Engineer: The target is bacterial rubrerythrin: MGLKYGLGDLFNTMIALEKCGAGFYESAALAADDLNVRETFKRLALQEKTHEKTYREMSLKIGDLPEIDGEYADYTADLIDRSFALTANMPSKTATVGEAFEYAKKLEEDSIKFLEVLEKLPGLGSKEIFGEIKQEEIKHLKIVENLIAKYSGKF

The starting minibinder is: MSKEKYEKIKEKIKKIKFIPKDDKELLEKILKIVDKDLEKGLQKLAKFLIYIAIALNGDALETGNEEIKKDLKKTYEIVELIK

The predicted pose of the binder on its target:
């Protein structure tokens, strides 16, 4: 059976990914020994929660959410399916710090890809908010990438 | 998908403990749709379970609760059975 996704499914997936990201960064903050690192992760978690709220409000404001059609339908379905597989393959308890941050990198990359879809979909209202959130997610991605490089570069 | 396979899926869904109370009400409505229109209902059920699995992932990461992680795995397996 092939699933047919609509704009509502896209927003629901983004909401769920932001919840996953917030949970990850809160867990990372609890595990961090360095005060600056801990505060950084607390801030990232709060930003993810803000994004979740924004997506919920936008979904409600739009009302009847159309099916995603044409060339975006297959890409969006693949992206939703990938995000589902990603959440099912959470890092194990034995994962290294590097493996855990690779997971976070994938969460941020998927979030950015969803925002790029939203920026390109016809018929949506103002798209400036998606660009603003995308820039925040890009900053999150850079933070995670720097942490990955730090652990990889030492050994 | 056969009605026999669908009944097995319903039994698996009953074993998921960490679905929020409000979402359980929606689940019951979706299952009634499956009973009336198997294809339409299964589309809704799969999408609902995908949403639950992604949300459970966040809860599992935040709390470290292994029982939530078990429910995430059960949910993923059910979605794959529907697909």
């Amino acid at each position: 059976m092939g699933l047919k996704y609509g704009l509502g499914d896209l927003f629901n997936t983004m909401i769920a990914l932001e919840k996953c990201g917030a949970g990850f960064y809160e867990s990372a903050a609890l595990a961090a020994d360095d005060l600056n690192v801990r505060e950084t992760f607390k801030r990232l978690a709060l930003q993810e929660k803000t994004h979740e709220k924004t997506y919920r409000e936008m979904s409600l404001k739009i009302g009847d959410l159309p099916e995603i059609d044409g060339e975006y339908a297959d890409y969006t379905a693949d992206l939703i399916d990938r995000s589902f597989a990603l959440t099912a393959n959470m890092p194990s308890k034995t994962a290294t710090v590097g493996e855990a941050f690779e997971y976070a990198k994938k969460l941020e990359e998927d979030s950015i890809k969803f925002l790029e879809v939203l920026e390109k979909l016809p018929g949506l209202g103002s798209k400036e908010i998606f660009g603003e959130i995308k820039q925040e997610e890009i900053k999150h991605l850079k933070i995670v990438e720097n942490l990955i490089a730090k652990y990889s570069g030492k050994f | 998908m056969s009605k026999e396979k669908y009944e097995k899926i319903k039994e698996k869904i009953k074993k998921i403990k960490f679905i929020p109370k409000d979402d359980k009400e929606l689940l019951e409505k979706i299952l009634k749709i499956v009973d009336k229109d198997l294809e339409k209902g299964l589309q809704k059920l799969a999408k609902f379970l995908i949403y639950i699995a992604i949300a459970l992932n966040g809860d599992a990461l935040e709390t470290g609760n292994e029982e939530i992680k078990k429910d995430l795995k059960k949910t993923y397996e059910i979605v794959e059975l529907i697909k």

Analyst: All structures and binding outcomes here are computed predictions, not measurements.

Engineer: What does valine in place of the binder's Tyr76 do?

Analyst: Predicted affinity rises sharply, and this design becomes the reference. From helix 4, valine touches target Phe84 and Ala88 just as tyrosine does, so a compact, nonpolar side chain may simply fit that patch better.

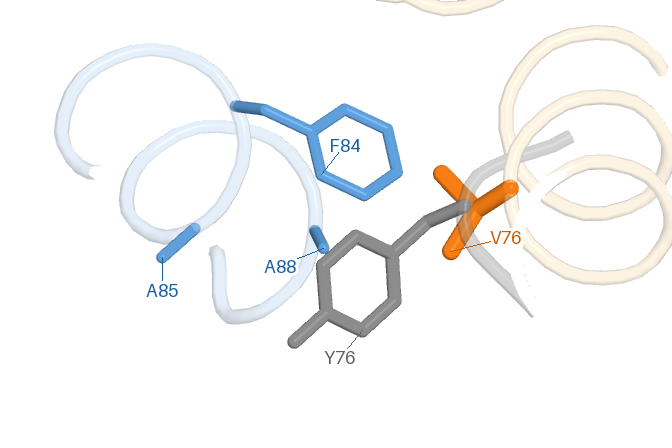
Valine in place of Tyr76 near target Phe84 and Ala88, with the old side chain gray, the new orange and target residues blue. Dashes in these pictures mark polar contacts in a single prediction; the text follows the consensus of the predictions, so the two can differ.

Engineer: And lysine in place of Asn57, with glutamate in place of Lys69?

Analyst: Predicted affinity holds about level, so the reference stays. On helix 3, Lys57 trades a hydrogen bond to target Tyr103 for one to the Met90 backbone. Glu69, on helix 4, only grazes target Ser92.

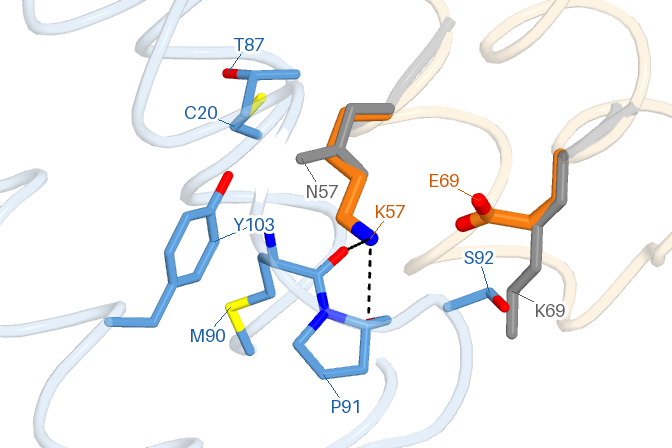
Lysine in place of Asn57 and glutamate in place of Lys69, near target Met90, Ser92 and Tyr103.

Engineer: How about phenylalanine in place of Leu61, on helix 3?

Analyst: That edit is expected to reduce affinity. The ring reaches target Phe24 and Met90, but the backbone hydrogen bond to target Ser27 disappears. The extra bulk may shift how the helix sits.

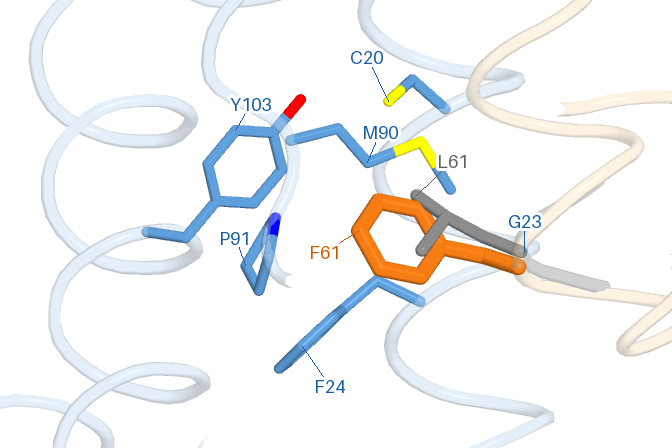
Phenylalanine in place of Leu61, near target Phe24 and Met90.

Engineer: What if that phenylalanine comes with lysine in place of Asn57?

Analyst: Predicted affinity falls. Both new side chains touch target Met90, but the bond to target Ser27 is again missing, and binder Ile54 loses target Phe84.

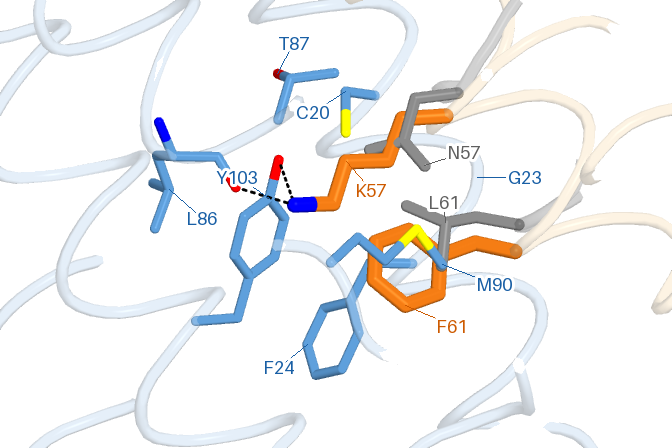
Phenylalanine in place of Leu61 and lysine in place of Asn57, near target Cys20 and Met90.

Engineer: And valine in place of Leu61?

Analyst: It is expected to reduce affinity. Valine keeps target Gly23 and gains Phe24, but gives up Cys20, Tyr103 and the Ser27 bond. It may lack leucine's reach.

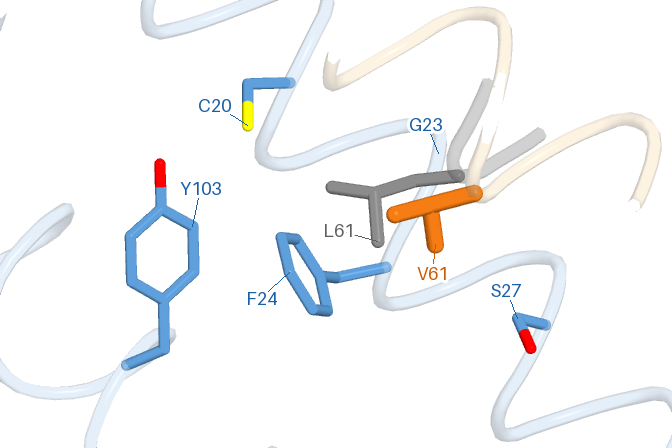
Valine in place of Leu61, near target Gly23 and Phe24.

Engineer: What about tyrosine in place of Ile50, with leucine in place of Ala53?

Analyst: Predicted affinity falls steeply, and the binder cannot be reliably placed. Both original helix 3 residues rest against target Phe84, so larger ones may crowd it, though neither edit can be blamed individually.

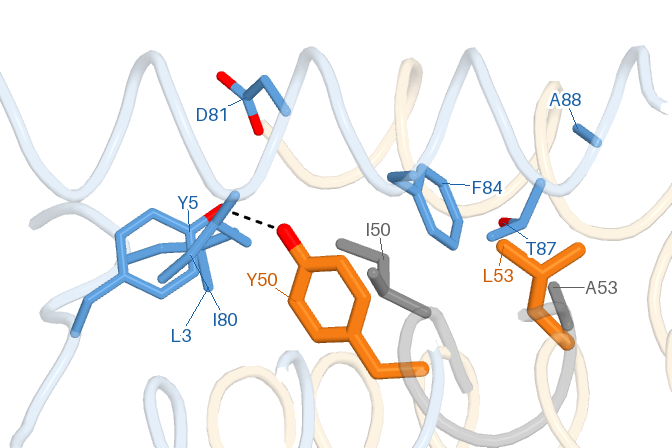
Tyrosine in place of Ile50 and leucine in place of Ala53, near target Phe84.

Engineer: Lysine in place of Asn57, with phenylalanine in place of Leu72?

Analyst: The pair is expected to enhance affinity and joins Val76 in the reference. On helix 4, Phe72 covers target Thr87 and Ala88, where leucine meets only Thr87. Lys57 bonds to the target's Met90 backbone, and binder Glu62 gains a salt bridge to target Lys49. The broader ring plausibly helps, since earlier designs with Lys57 show no gain, but its effect is not isolated.

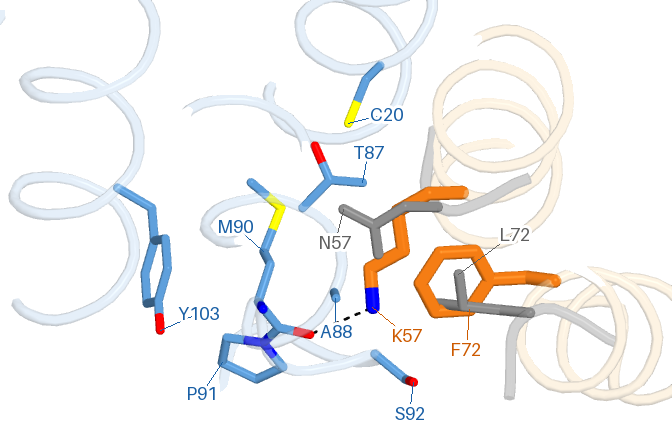
Lysine in place of Asn57 and phenylalanine in place of Leu72, near target Thr87, Ala88 and Met90.

Engineer: What follows from lysine in place of Leu61 and glycine in place of Glu66?

Analyst: Predicted affinity falls. Lys61 bonds to the target's Pro91 backbone but leaves its hydrophobic Phe24. Position 66 has no lasting target contact either way, although glycine could loosen helix 4.

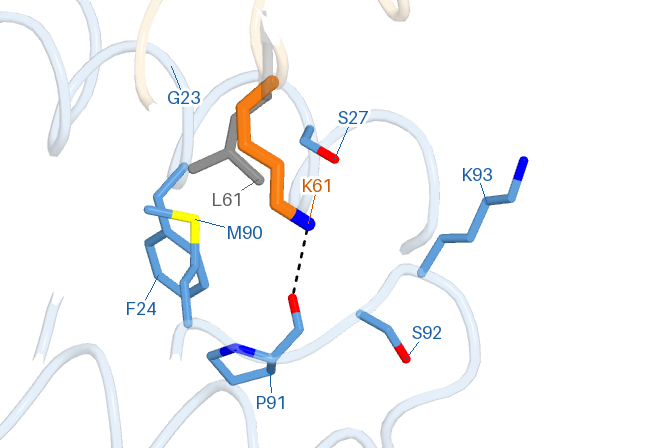
Lysine in place of Leu61, near target Phe24 and Pro91.

Engineer: Leucine in place of Phe72, with isoleucine in place of Val79?

Analyst: This design is expected to reduce affinity greatly. Leu72 loses hold of target Thr87 and Ala88, while Ile79 meets target Phe84 as valine does. That fits a role for the ring, though added bulk at 79 may also cost something.

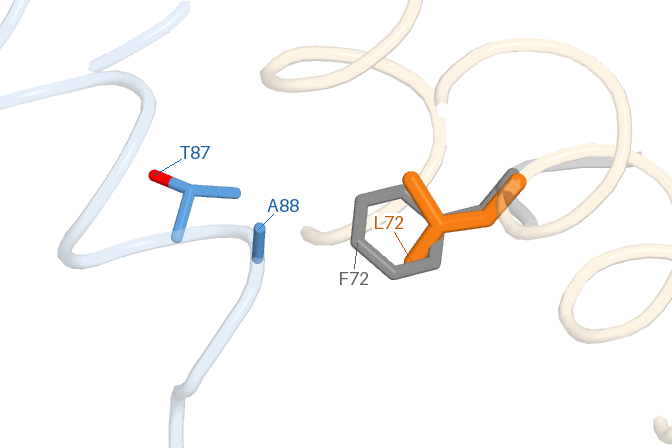
Leucine in place of Phe72, near target Thr87 and Ala88.

Engineer: How about proline in place of Ile54 and asparagine in place of Lys57?

Analyst: Predicted affinity falls a long way. Pro54 loses target Leu17 and Phe84, and Asn57 exchanges lysine's contacts for a bond to the target's Thr87 backbone. Proline, lacking a backbone amide hydrogen, may also distort helix 3.

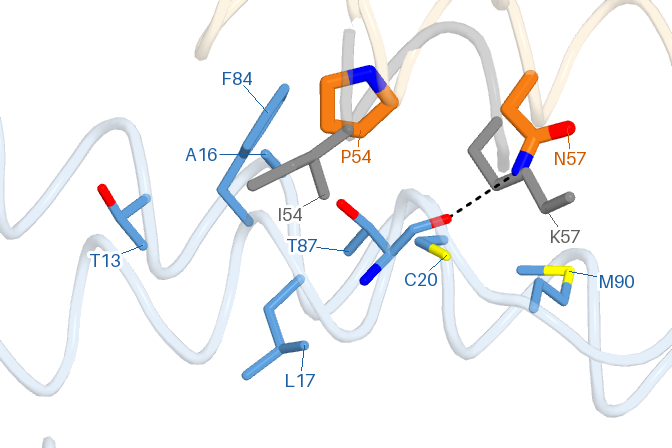
Proline in place of Ile54 and asparagine in place of Lys57, near target Leu17, Phe84 and Thr87.

Engineer: Methionine in place of Ala55, on helix 3?

Analyst: Expected affinity is essentially unchanged, and the reference stands. Methionine keeps alanine's contact with target Lys19 and extends to Ala16, without evident benefit.

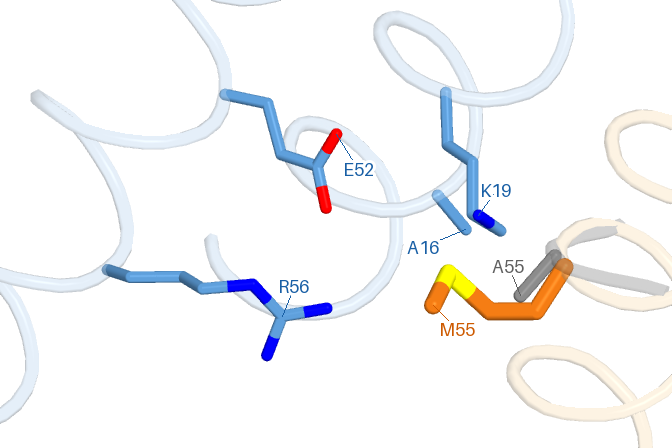
Methionine in place of Ala55, near target Ala16 and Lys19.

Engineer: What does isoleucine in place of Tyr51 do, a turn earlier?

Analyst: It is expected to reduce affinity. Tyrosine lies against target Asn12 and Ala16 and hydrogen-bonds to target Arg56. Isoleucine retains only Asn12, presumably because it is shorter and has no hydroxyl.

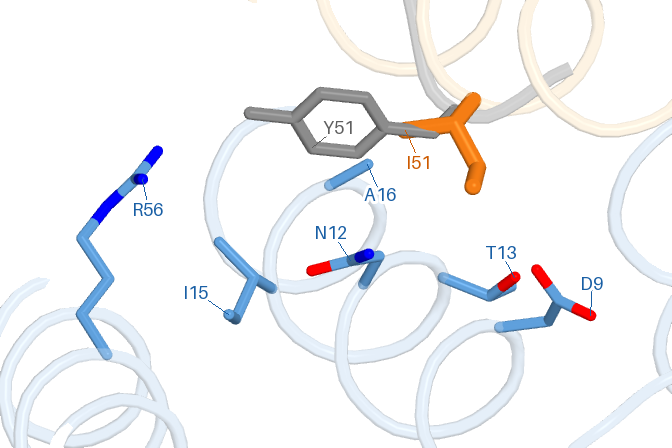
Isoleucine in place of Tyr51, near target Asn12, Ala16 and Arg56.

Engineer: And leucine in place of Ile54, with aspartate in place of Gly58?

Analyst: Predicted affinity falls sharply, with no dependable bound arrangement. In the reference, Ile54 sits among target Ala16, Leu17, Phe84 and Thr87, while Gly58 skims target Lys19, Cys20 and Gly23. Aspartate may find no room there, or leucine's shape may fit poorly.

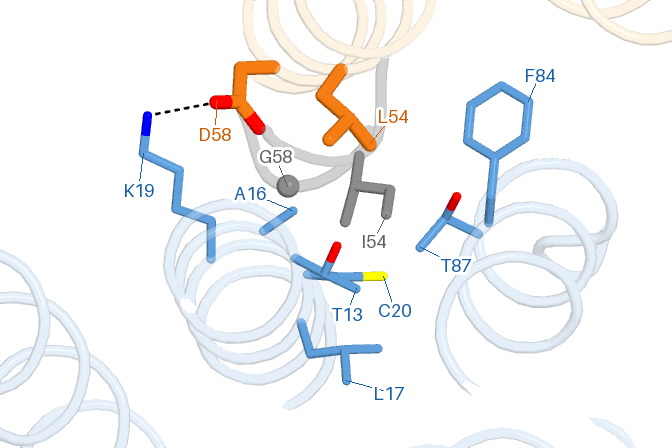
Leucine in place of Ile54 and aspartate in place of Gly58, near target Leu17 and Cys20.

Engineer: Phenylalanine in place of Asp59, also on helix 3?

Analyst: That is expected to reduce affinity. The ring touches target Lys19, but this apparently cannot replace aspartate's salt bridge to the same lysine.

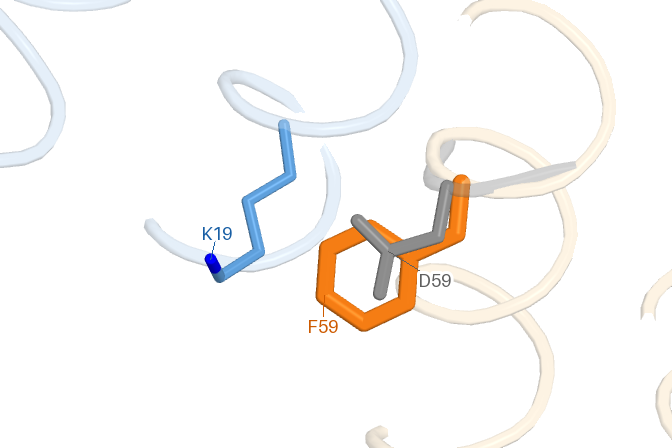
Phenylalanine in place of Asp59, near target Lys19.

Engineer: What about methionine in place of Ala55 together with glutamate in place of Lys69?

Analyst: Predicted affinity rises, making this the reference. Met55 again adds target Ala16, Glu69 hydrogen-bonds to target Ser92 where lysine merely touches it, and binder Lys57 gains a bond to the target's Pro91 backbone. Because methionine alone changes little, Glu69 appears to help in this setting, perhaps only in combination.

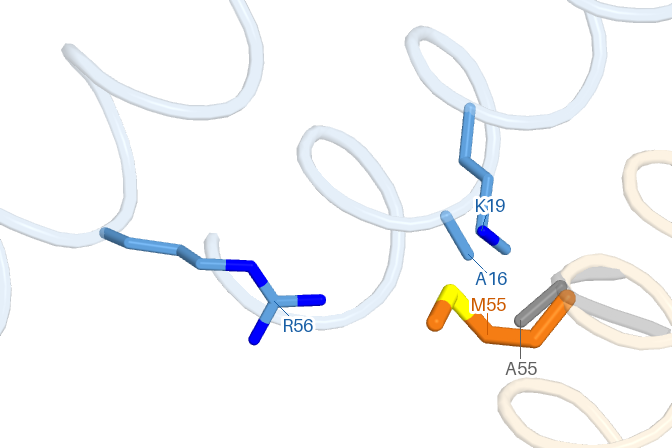
Methionine in place of Ala55, near target Ala16, Lys19 and Arg56.

Engineer: Phenylalanine in place of Leu61, with lysine in place of Glu80?

Analyst: Predicted affinity hardly moves, so neither edit is kept. Phe61 adds target Cys20 and Met90, while position 80 on helix 4 loses a faint contact with target Phe84. Binder Glu62 also loses its salt bridge, possibly offsetting the added packing.

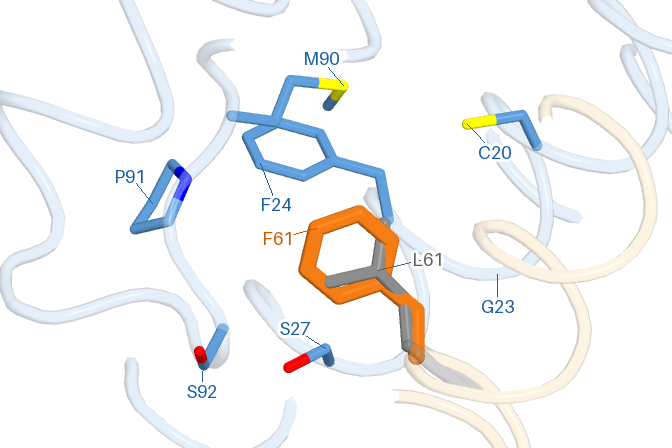
Phenylalanine in place of Leu61, near target Cys20, Phe24 and Met90.

Engineer: How does asparagine in place of Met55 fare with valine in place of Leu61?

Analyst: Together they are expected to reduce affinity. Asn55 loses target Lys19, and Val61 exchanges target Gly23, Phe24 and Ser27 for Met90. This agrees with valine's earlier showing, though asparagine may contribute.

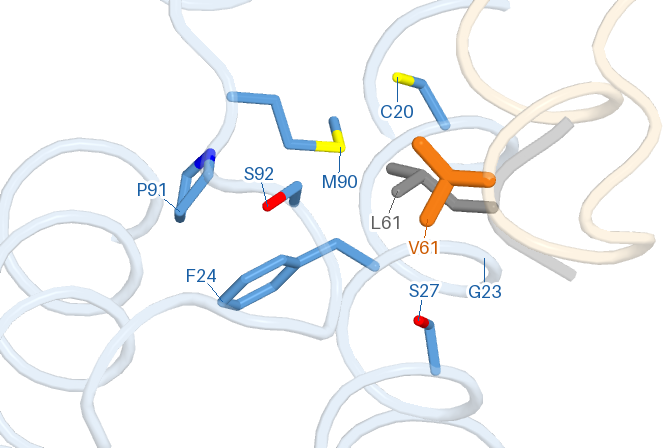
Valine in place of Leu61, near target Gly23, Phe24 and Met90.

Engineer: And glutamate in place of Asp22, with phenylalanine in place of Leu61?

Analyst: Predicted affinity stays much the same, leaving the reference unchanged. Position 22, on helix 2, makes no consistent target contact with either side chain. Phe61 again adds target Cys20 and Met90, and the contacts do not explain why that brings no gain.

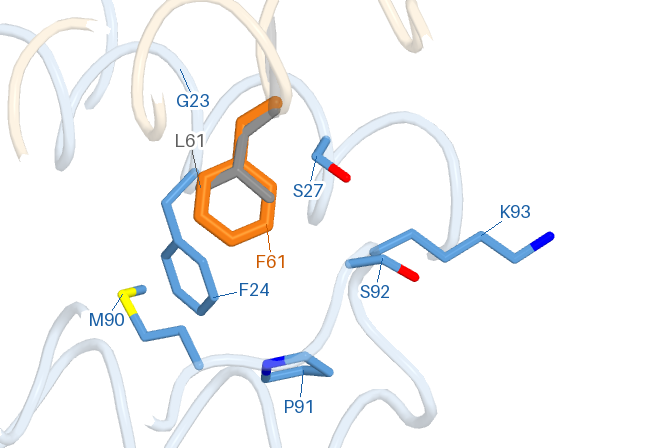
Phenylalanine in place of Leu61, near target Phe24, Ser27 and Met90.

Engineer: Which design comes out best overall?

Analyst: The reference carrying Met55, Lys57, Glu69, Phe72 and Val76, with predicted affinity far above the start: MSKEKYEKIKEKIKKIKFIPKDDKELLEKILKIVDKDLEKGLQKLAKFLIYIAIMLKGDALETGNEEIEKDFKKTVEIVELIK

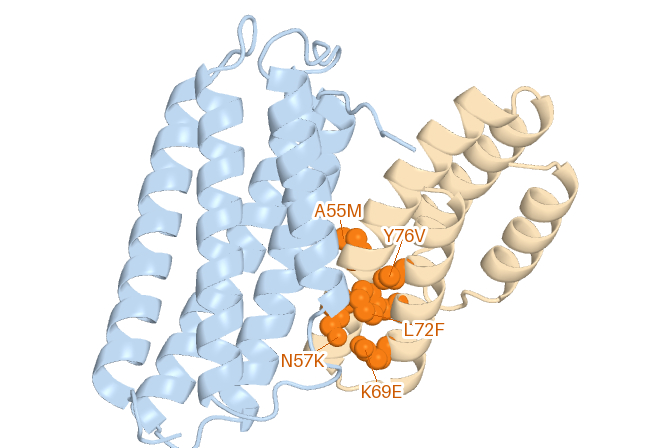
The final complex, with the target pale blue, the binder pale orange and side chains that differ from the start as orange spheres.

Engineer: So what does this target want from a binder?

Analyst: The predictions favor a fitted, nonpolar face on helices 3 and 4 against target Phe84, Thr87 and Ala88. Compact valine at 76 is the clearest single gain. Phenylalanine at 72 and keeping Ile50, Ile54 and Val79 are supported only by paired edits. At 61, facing target Gly23 and Phe24, leucine is preferred: valine does worse, and phenylalanine at best matches it.

Around that face, they favor binder Tyr51 near target Asn12 and Ala16, an acid at 59 for target Lys19 and, in combination, binder Met55 with Lys57 and Glu69, the last two bonding to the target's loop at Pro91 and Ser92. Binder Gln43 and Lys47 hold the target's N-terminal stretch, but no edit probes them.

Designs with more bulk at 50 and 53, proline at 54 or aspartate at 58 fare very poorly, so those changes are best avoided, although each comes paired with another edit. Extra contact alone does not reliably raise predicted affinity.